Substitutions in a minibinder against a Spirosoma DUF4160 protein

The target was a DUF4160 domain-containing protein from Spirosoma, modelled with this sequence: MPTVFTQAGLRFFFVMFDLLNEPFHIHVGDGGRKLCKYWIFADGVVQLADNQGFKQRELNNIEKTLAEQMPYIQETYGAYCTKNNIAVNYKIRRVA

The starting design was a 73-residue minibinder: SSKENREQFERMYEEIKEVLRKVEKSGGGSPKLLKQMRLFREDMEQILKEDDDIPEEMVDLFEKALEKLIRQL

The two are predicted to dock like this:
Amino acid sequence: MPTVFTQAGLRFFFVMFDLLNEPFHIHVGDGGRKLCKYWIFADGVVQLADNQGFKQRELNNIEKTLAEQMPYIQETYGAYCTKNNIAVNYKIRRVA
Amino acid sequence: SSKENREQFERMYEEIKEVLRKVEKSGGGSPKLLKQMRLFREDMEQILKEDDDIPEEMVDLFEKALEKLIRQL
């Protein structure tokens, strides 16, 4: 399922095609030209991966929403990984 | 427009279906690439079923992904 949920005019989604080759991430779009991408760590912390058009205040609100919905986001990801026989692959912090 | 976005998405969907059919028939493509193409098709099927309005960012995302998949063939 590509759309996980919508809130405040924003679509929060991931696609299993992307997640076969990359650590878990979620896209956030406004239905137009604004689109961002967040890496998701196993502990539920997020890290901005890319941003097209969102202002910092908007990103701060998105991060708040991601934190609030993280249990659902991770549950949905786990269910899709199981359905598609894909190992769960959270983003891992780089060791310096 | 929303109508143009859906029409473009449908064209890409028909394209991935045809490409996948040819690759499966010829026995080409690695198992990982085939699984990636099947997931791509399945994600598109779900979007077309669930949404009447397909946003521009989703069209752009899938266009870039389709180009990348085709280059691997």

All structures and binding changes described here were predicted by computation, and none was checked by experiment.

The first variant put L39K into the starting design, which served as the initial template, and computed binding went down. In helix 2 of the binder, L39 had rested against target residues M16, F17, L20 and N84. The lysine variant could not be placed reliably on the target, probably because a charged group is costly to bury in such a nonpolar patch.

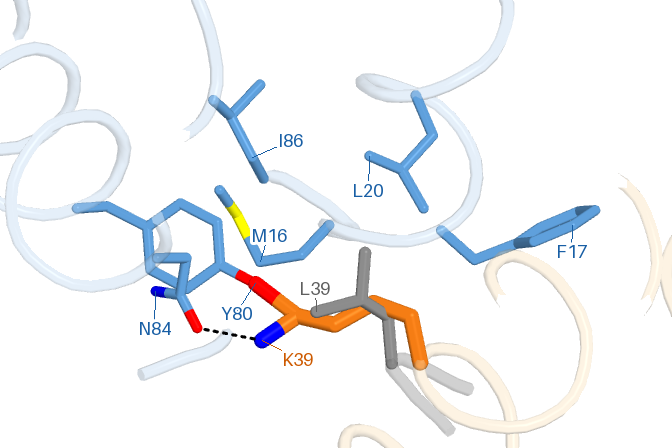
L39K near target M16, F17, L20 and N84, with the old side chain in gray, the new one in orange and target residues in blue. These views use one predicted model apiece and draw its polar contacts as dashes; the text goes by what most predictions agree on, which may be fewer bonds.

A65V, in helix 3, was disfavored by the calculation. The alanine had sat against target F17, and with valine the binding mode became uncertain. A β-branched side chain may be too bulky this close to the ring, and it also suits a helix less well.

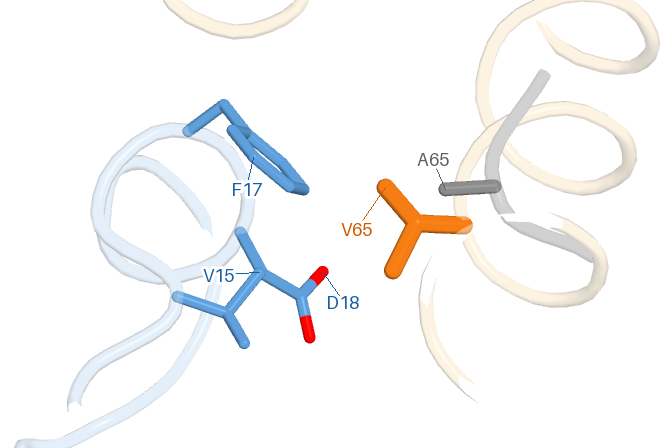
A65V beside target V15, F17 and D18.

Combining Q46W, E56Q and M58D reduced predicted binding. Binder Q46 had touched target M1 and P2 and hydrogen bonded to the M1 backbone, while E56 only grazed the target and M58 lay against its F13. No dependable pose emerged. An aspartate facing an aromatic ring is a plausible cause, but the substitutions were not tested separately.

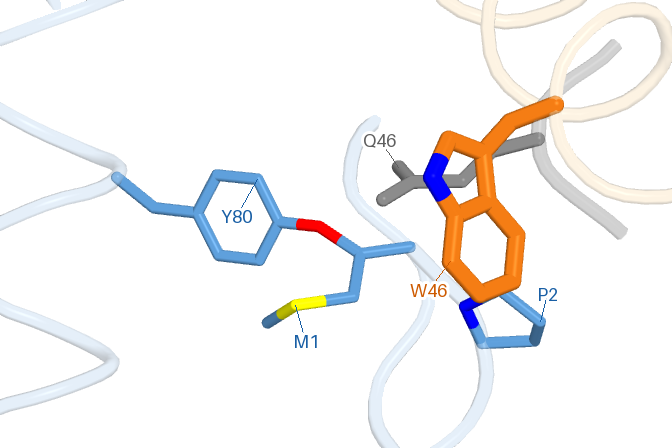
Q46W with target M1, P2 and Y80.

K35E, Q36I and I47M together were predicted to destabilize the complex. Binder K35 had contacted target L20 and hydrogen bonded to the backbone of N84 and N85. Glutamate, which cannot donate to backbone carbonyls, made only glancing contact. Isoleucine at 36 still lay against target F17 and L20 but gave up the hydrogen bond to N21, and methionine at 47 lost the contact with target P2. Any of these losses could have contributed.

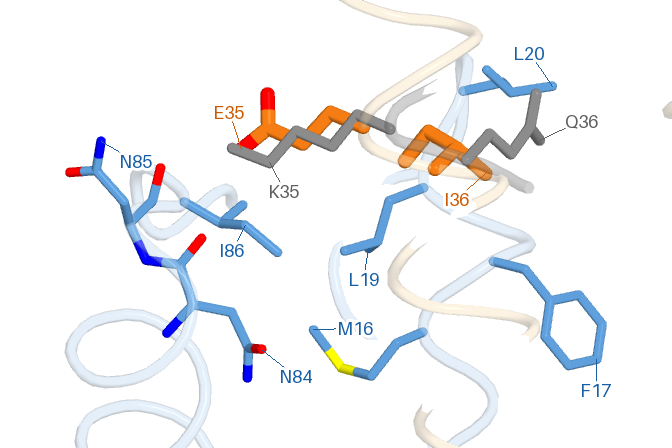
Q36I and K35E near target F17, L20, N84 and N85.

With D43E, F62L and A65V, computed binding went down sharply, and the model settled on no clear arrangement. Binder D43 had hydrogen bonded to the backbone of target M16 and F17, both D43 and F62 had touched target V15, and A65 had met F17. All three substitutions thus fell on one short stretch of the target, and A65V had already been unfavorable alone.

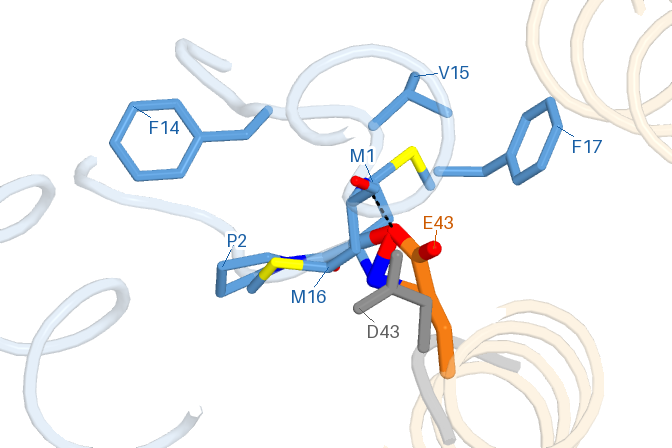
D43E alongside target F14, V15, M16 and F17.

E50W, P55S and E56T left predicted binding essentially unchanged. In the binder's loop, E50 had only skimmed the target's N terminus, whereas tryptophan hydrogen bonded to target T3 and lay against R11 and F13. Nearby, binder D52 gained a salt bridge to target R11. However, S55 lost the proline's contact with target G31, T56 made no lasting contact, and helix 2 lost interactions with target F17, N21 and N84. Gains and losses may have cancelled, and the template was retained.

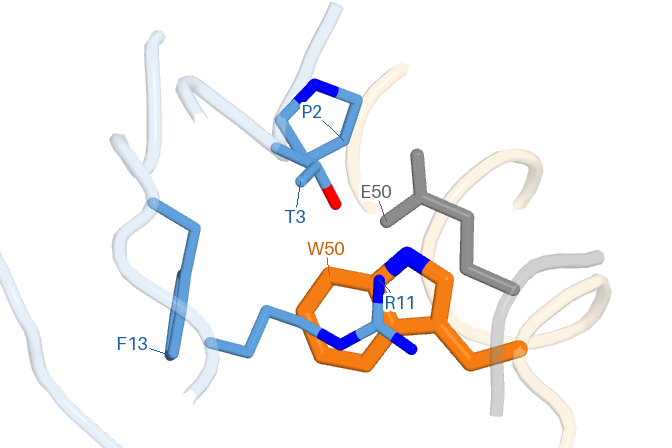
E50W near target P2, T3, R11 and F13, with the old binder laid onto the new pose.

F62D was disfavored by the calculation. The helix 3 phenylalanine had covered target V15, and the aspartate variant had no well-defined pose. A short, charged side chain probably could not replace that nonpolar contact, and it may also have disturbed the binder's own core.

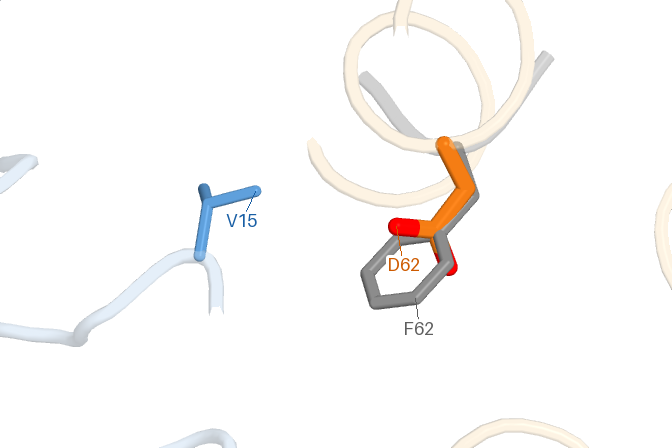
F62D opposite target V15.

K32R improved predicted binding. The lysine, in helix 2, had hydrogen bonded to target N21. Arginine kept that bond and added one to the backbone of target L20, likely because its broad guanidinium group can donate in several directions. This variant became the template.

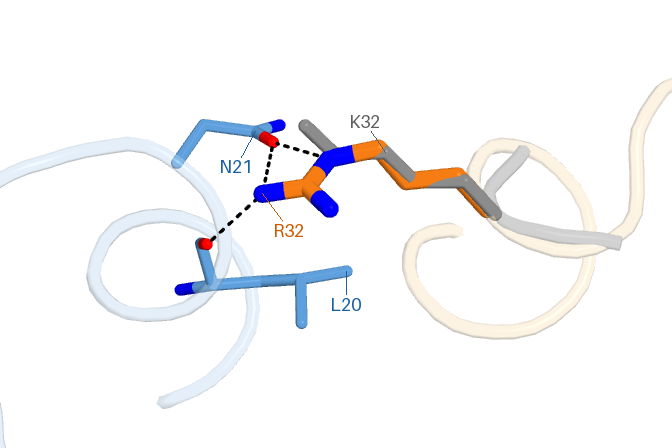
K32R beside target L20 and N21.

On the new template, D43E, E56I and K68R lowered computed binding. Binder E43 kept the backbone hydrogen bonds to target M16 and F17 but no longer touched V15. R68 formed a salt bridge with target D18 where the lysine had no stable partner, while I56 forfeited a salt bridge that E56 made with target R33 in this template. Helix 2 also lost contacts with target M16, F17 and L20, so the new ion pair apparently did not offset the losses.

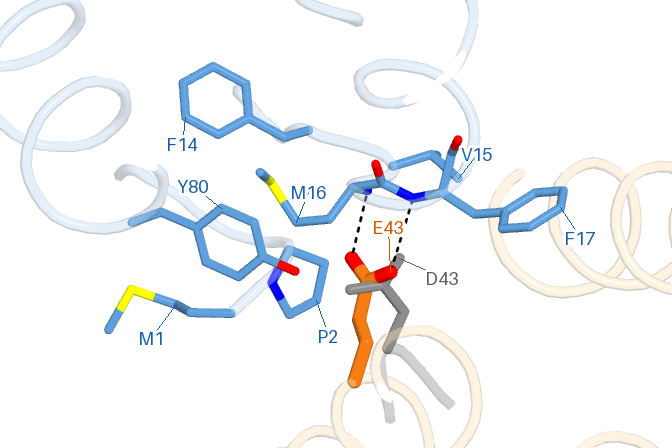
D43E near target P2, V15, M16 and F17.

D43E alone also reduced predicted binding. The glutamate still touched target V15 and M16 and bonded to the M16 backbone, but the hydrogen bond to F17 disappeared. Binder L39 came away from target M16 and F17, and binder K35 from L20. In these surroundings, the extra methylene may have shifted helix 2 unfavorably.

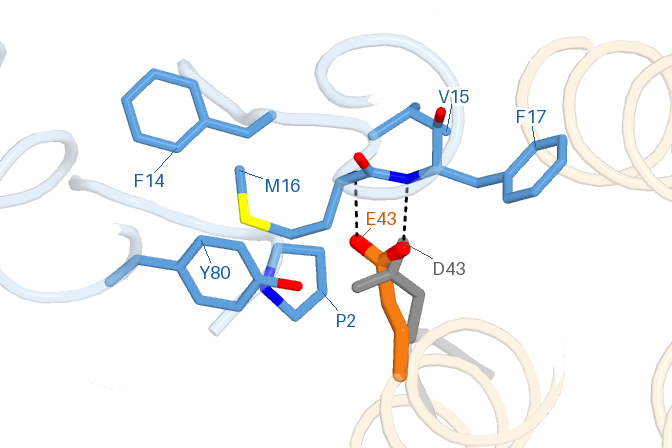
D43E with target V15, M16, F17 and Y80.

F40A, in helix 2, was predicted to destabilize the complex. Alanine still reached target F17, though with much less surface than phenylalanine. Binder D43, P55 and E57 lost their respective contacts with target V15, R11 and G29, suggesting that removing the ring affected the fit well beyond position 40.

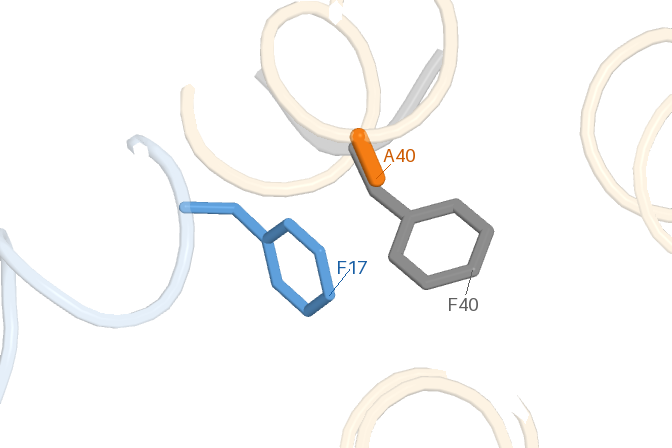
F40A facing target F17.

When F40A, D43E and I47V were combined, computed binding went up substantially. Binder A40 stayed against target F17 and V47 against target P2. E43 held the backbone hydrogen bonds to both M16 and F17, and now touched P2 in place of V15. In helix 3, E57, L61 and F62 gained contacts with target F13, L35 and P2, respectively, although binder K35 and L39 lost some packing.

F40A and D43E had each been unfavorable on this same template, and I47V was never tried alone, so the gain belonged to the set. One interpretation is that smaller side chains at 40 and 47 let the helices settle into a position that suited the longer glutamate. All three were carried forward as the template.

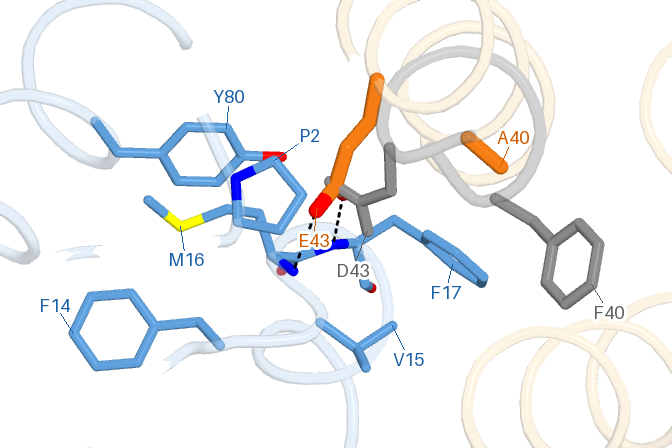
D43E and F40A near target P2, V15, M16 and F17.

R32F, Q36R and L61I greatly reduced predicted binding. Phenylalanine at 32 leaned on target L20 but could not make arginine's hydrogen bonds to the L20 backbone and N21. R36 touched target L20 and N21 without the bonds that glutamine had made to N21 and the F17 backbone. I61 kept the leucine's contacts with target F13, H27 and L35 and added V15. The loss of hydrogen bonds around N21 seems the likeliest cause, though it was not isolated.

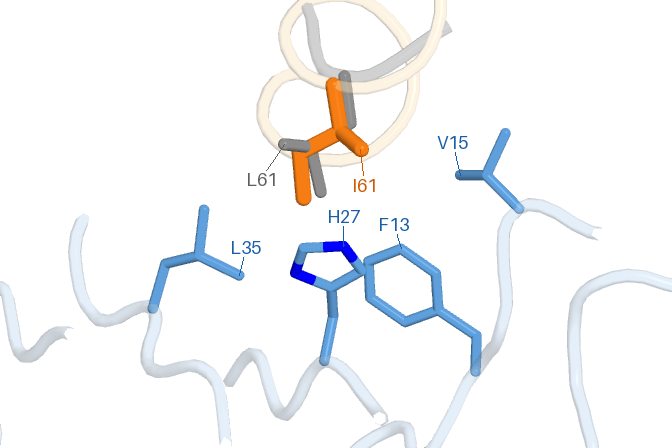
L61I among target F13, V15, H27 and L35.

L69M, near the end of helix 3, was favored by the calculation. Both leucine and methionine lay against target F17, so the contacts alone did not account for the gain. The flexible, sulfur-containing side chain may have fitted the aromatic ring better. The substitution joined the template.

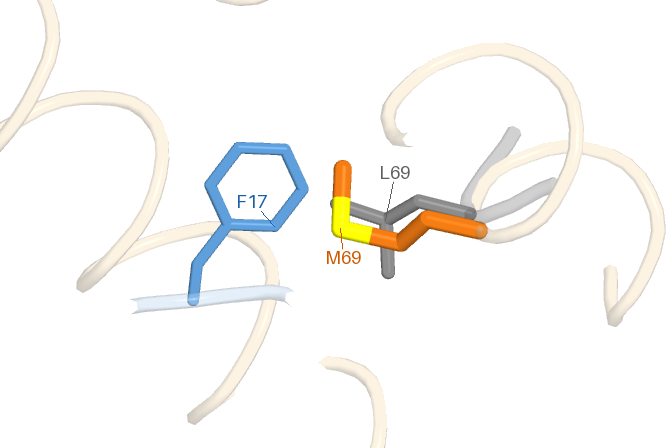
L69M next to target F17.

E43W was predicted to destabilize the complex severely. Tryptophan spread over target P2, V15, M16 and F17 and hydrogen bonded to the F14 backbone, but the glutamate's bonds to the M16 and F17 backbone were gone. Binder F62 also lost contact with target P2 and V15. A carboxylate can accept hydrogen bonds from backbone amides, and wider nonpolar contact apparently could not stand in for that.

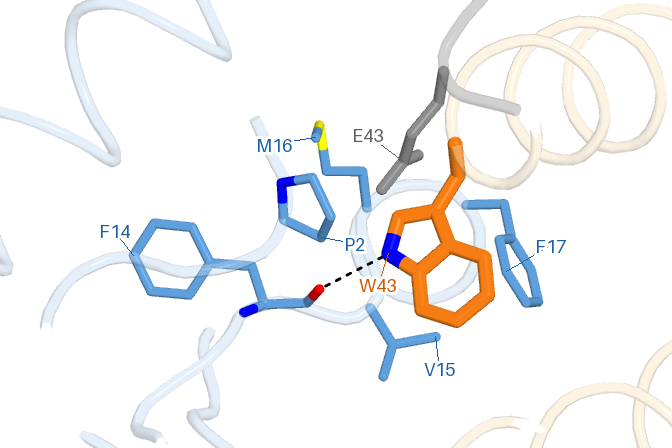
E43W against target P2, F14, V15, M16 and F17.

With K35R, computed binding went down steeply. Like lysine, arginine hydrogen bonded to the backbone of target N84 and N85. Elsewhere, binder L39 lost target L20 and F62 lost target P2, while binder E57 gained a bond to the backbone of target G32. The bulkier group may have displaced the binder a little, but these changes do not clearly explain so large a drop.

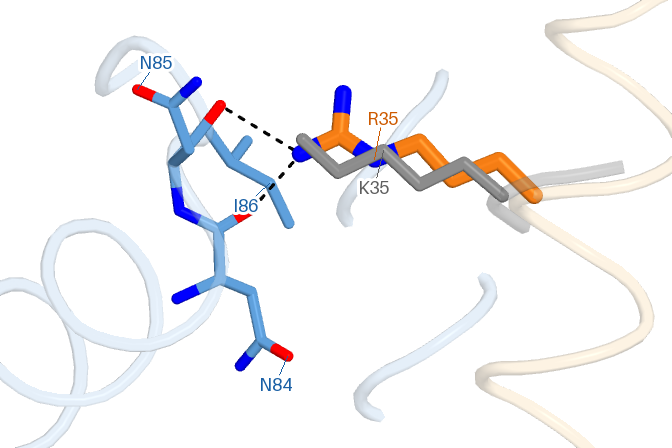
K35R beside target N84, N85 and I86.

The loop substitution E50L was strongly disfavored by the calculation. The glutamate had only brushed target M1, and leucine found no consistent partner. Helix 2 gained some packing on target V15, F17 and L20, but binder K35 and L39 lost their interactions with target N84, and E43 lost P2. The effect was probably indirect, since position 50 itself had so little contact.

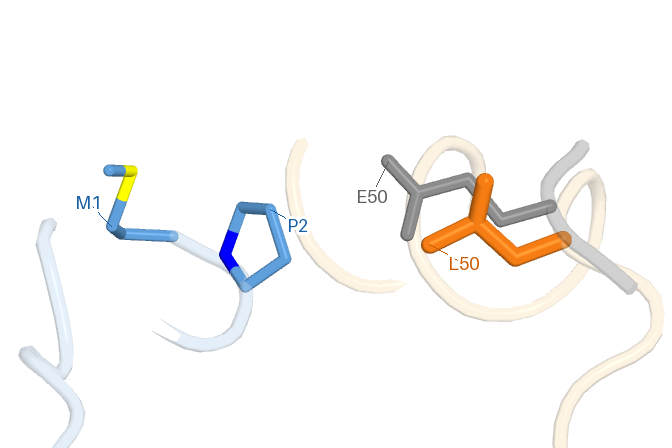
E50L near target M1 and P2.

R32H, E57A and L61Q together left predicted binding about where it was. Histidine at 32 kept the hydrogen bond to target N21 and touched L20 without bonding to its backbone. Alanine at 57 kept only the contact with target L35, giving up F13 and G31, but it also removed a negative charge close to target D30. Q61 met the same target residues as leucine: F13, H27 and L35. Relief of charge repulsion may have balanced the lost interactions, and the template stayed as it was.

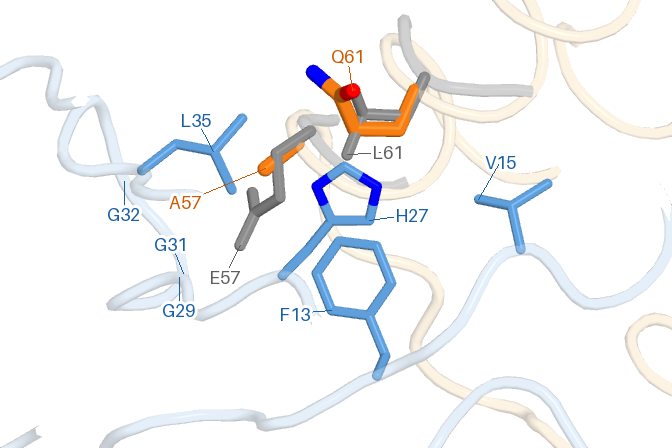
E57A and L61Q near target F13, H27, G31 and L35.

A40M reduced predicted binding by a wide margin. Methionine touched target F17, as alanine had. Although some contacts appeared elsewhere, binder K35 lost its bond to the backbone of target N84, E43 lost target P2, and E57 lost target F13. The last two contacts had arrived with F40A, D43E and I47V, which suggests that this arrangement depended on a small residue at 40, even though phenylalanine had been preferred alongside D43 and I47.

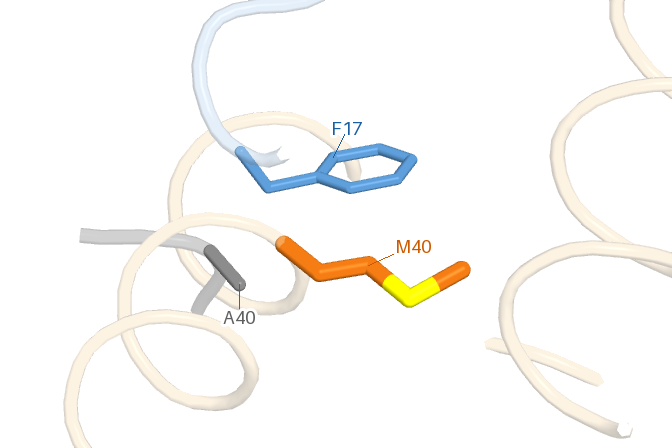
A40M beside target F17.

The best design carried K32R, F40A, D43E, I47V and L69M. It had a confidently modelled interface, and its predicted binding was much improved over the start: SSKENREQFERMYEEIKEVLRKVEKSGGGSPRLLKQMRLAREEMEQVLKEDDDIPEEMVDLFEKALEKMIRQL

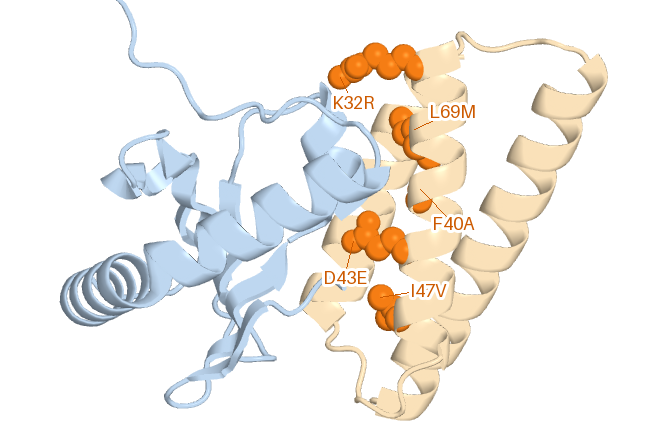
The final complex, with the target in pale blue, the binder in pale orange and the side chains that differ from the start as orange spheres.

For this target, the predictions favor a largely nonpolar surface around its F17, supplied by binder A40, F62, A65, L66 and M69, with L39 against the neighboring target L20 and N84. Binder V47, M58 and F62 extend that surface over target P2, F13 and V15. They also favor polar side chains where the target offers hydrogen bonds: a carboxylate at binder position 43 for the M16 and F17 backbone, arginine at 32 and glutamine at 36 around target L20 and N21, and lysine at 35 for the N84 and N85 backbone. Binder K68 paired with target D18 and E22 in the final model, though its contribution was not isolated, and positions 57 and 61 appeared more tolerant.

The calculations argue against lysine at binder position 39, aspartate at 62, valine at 65, tryptophan at 43, arginine at 35 and leucine at 50. Positions 40, 43 and 47 are best treated as a unit, because alanine at 40 and glutamate at 43 were favored only when combined with each other and with valine at 47.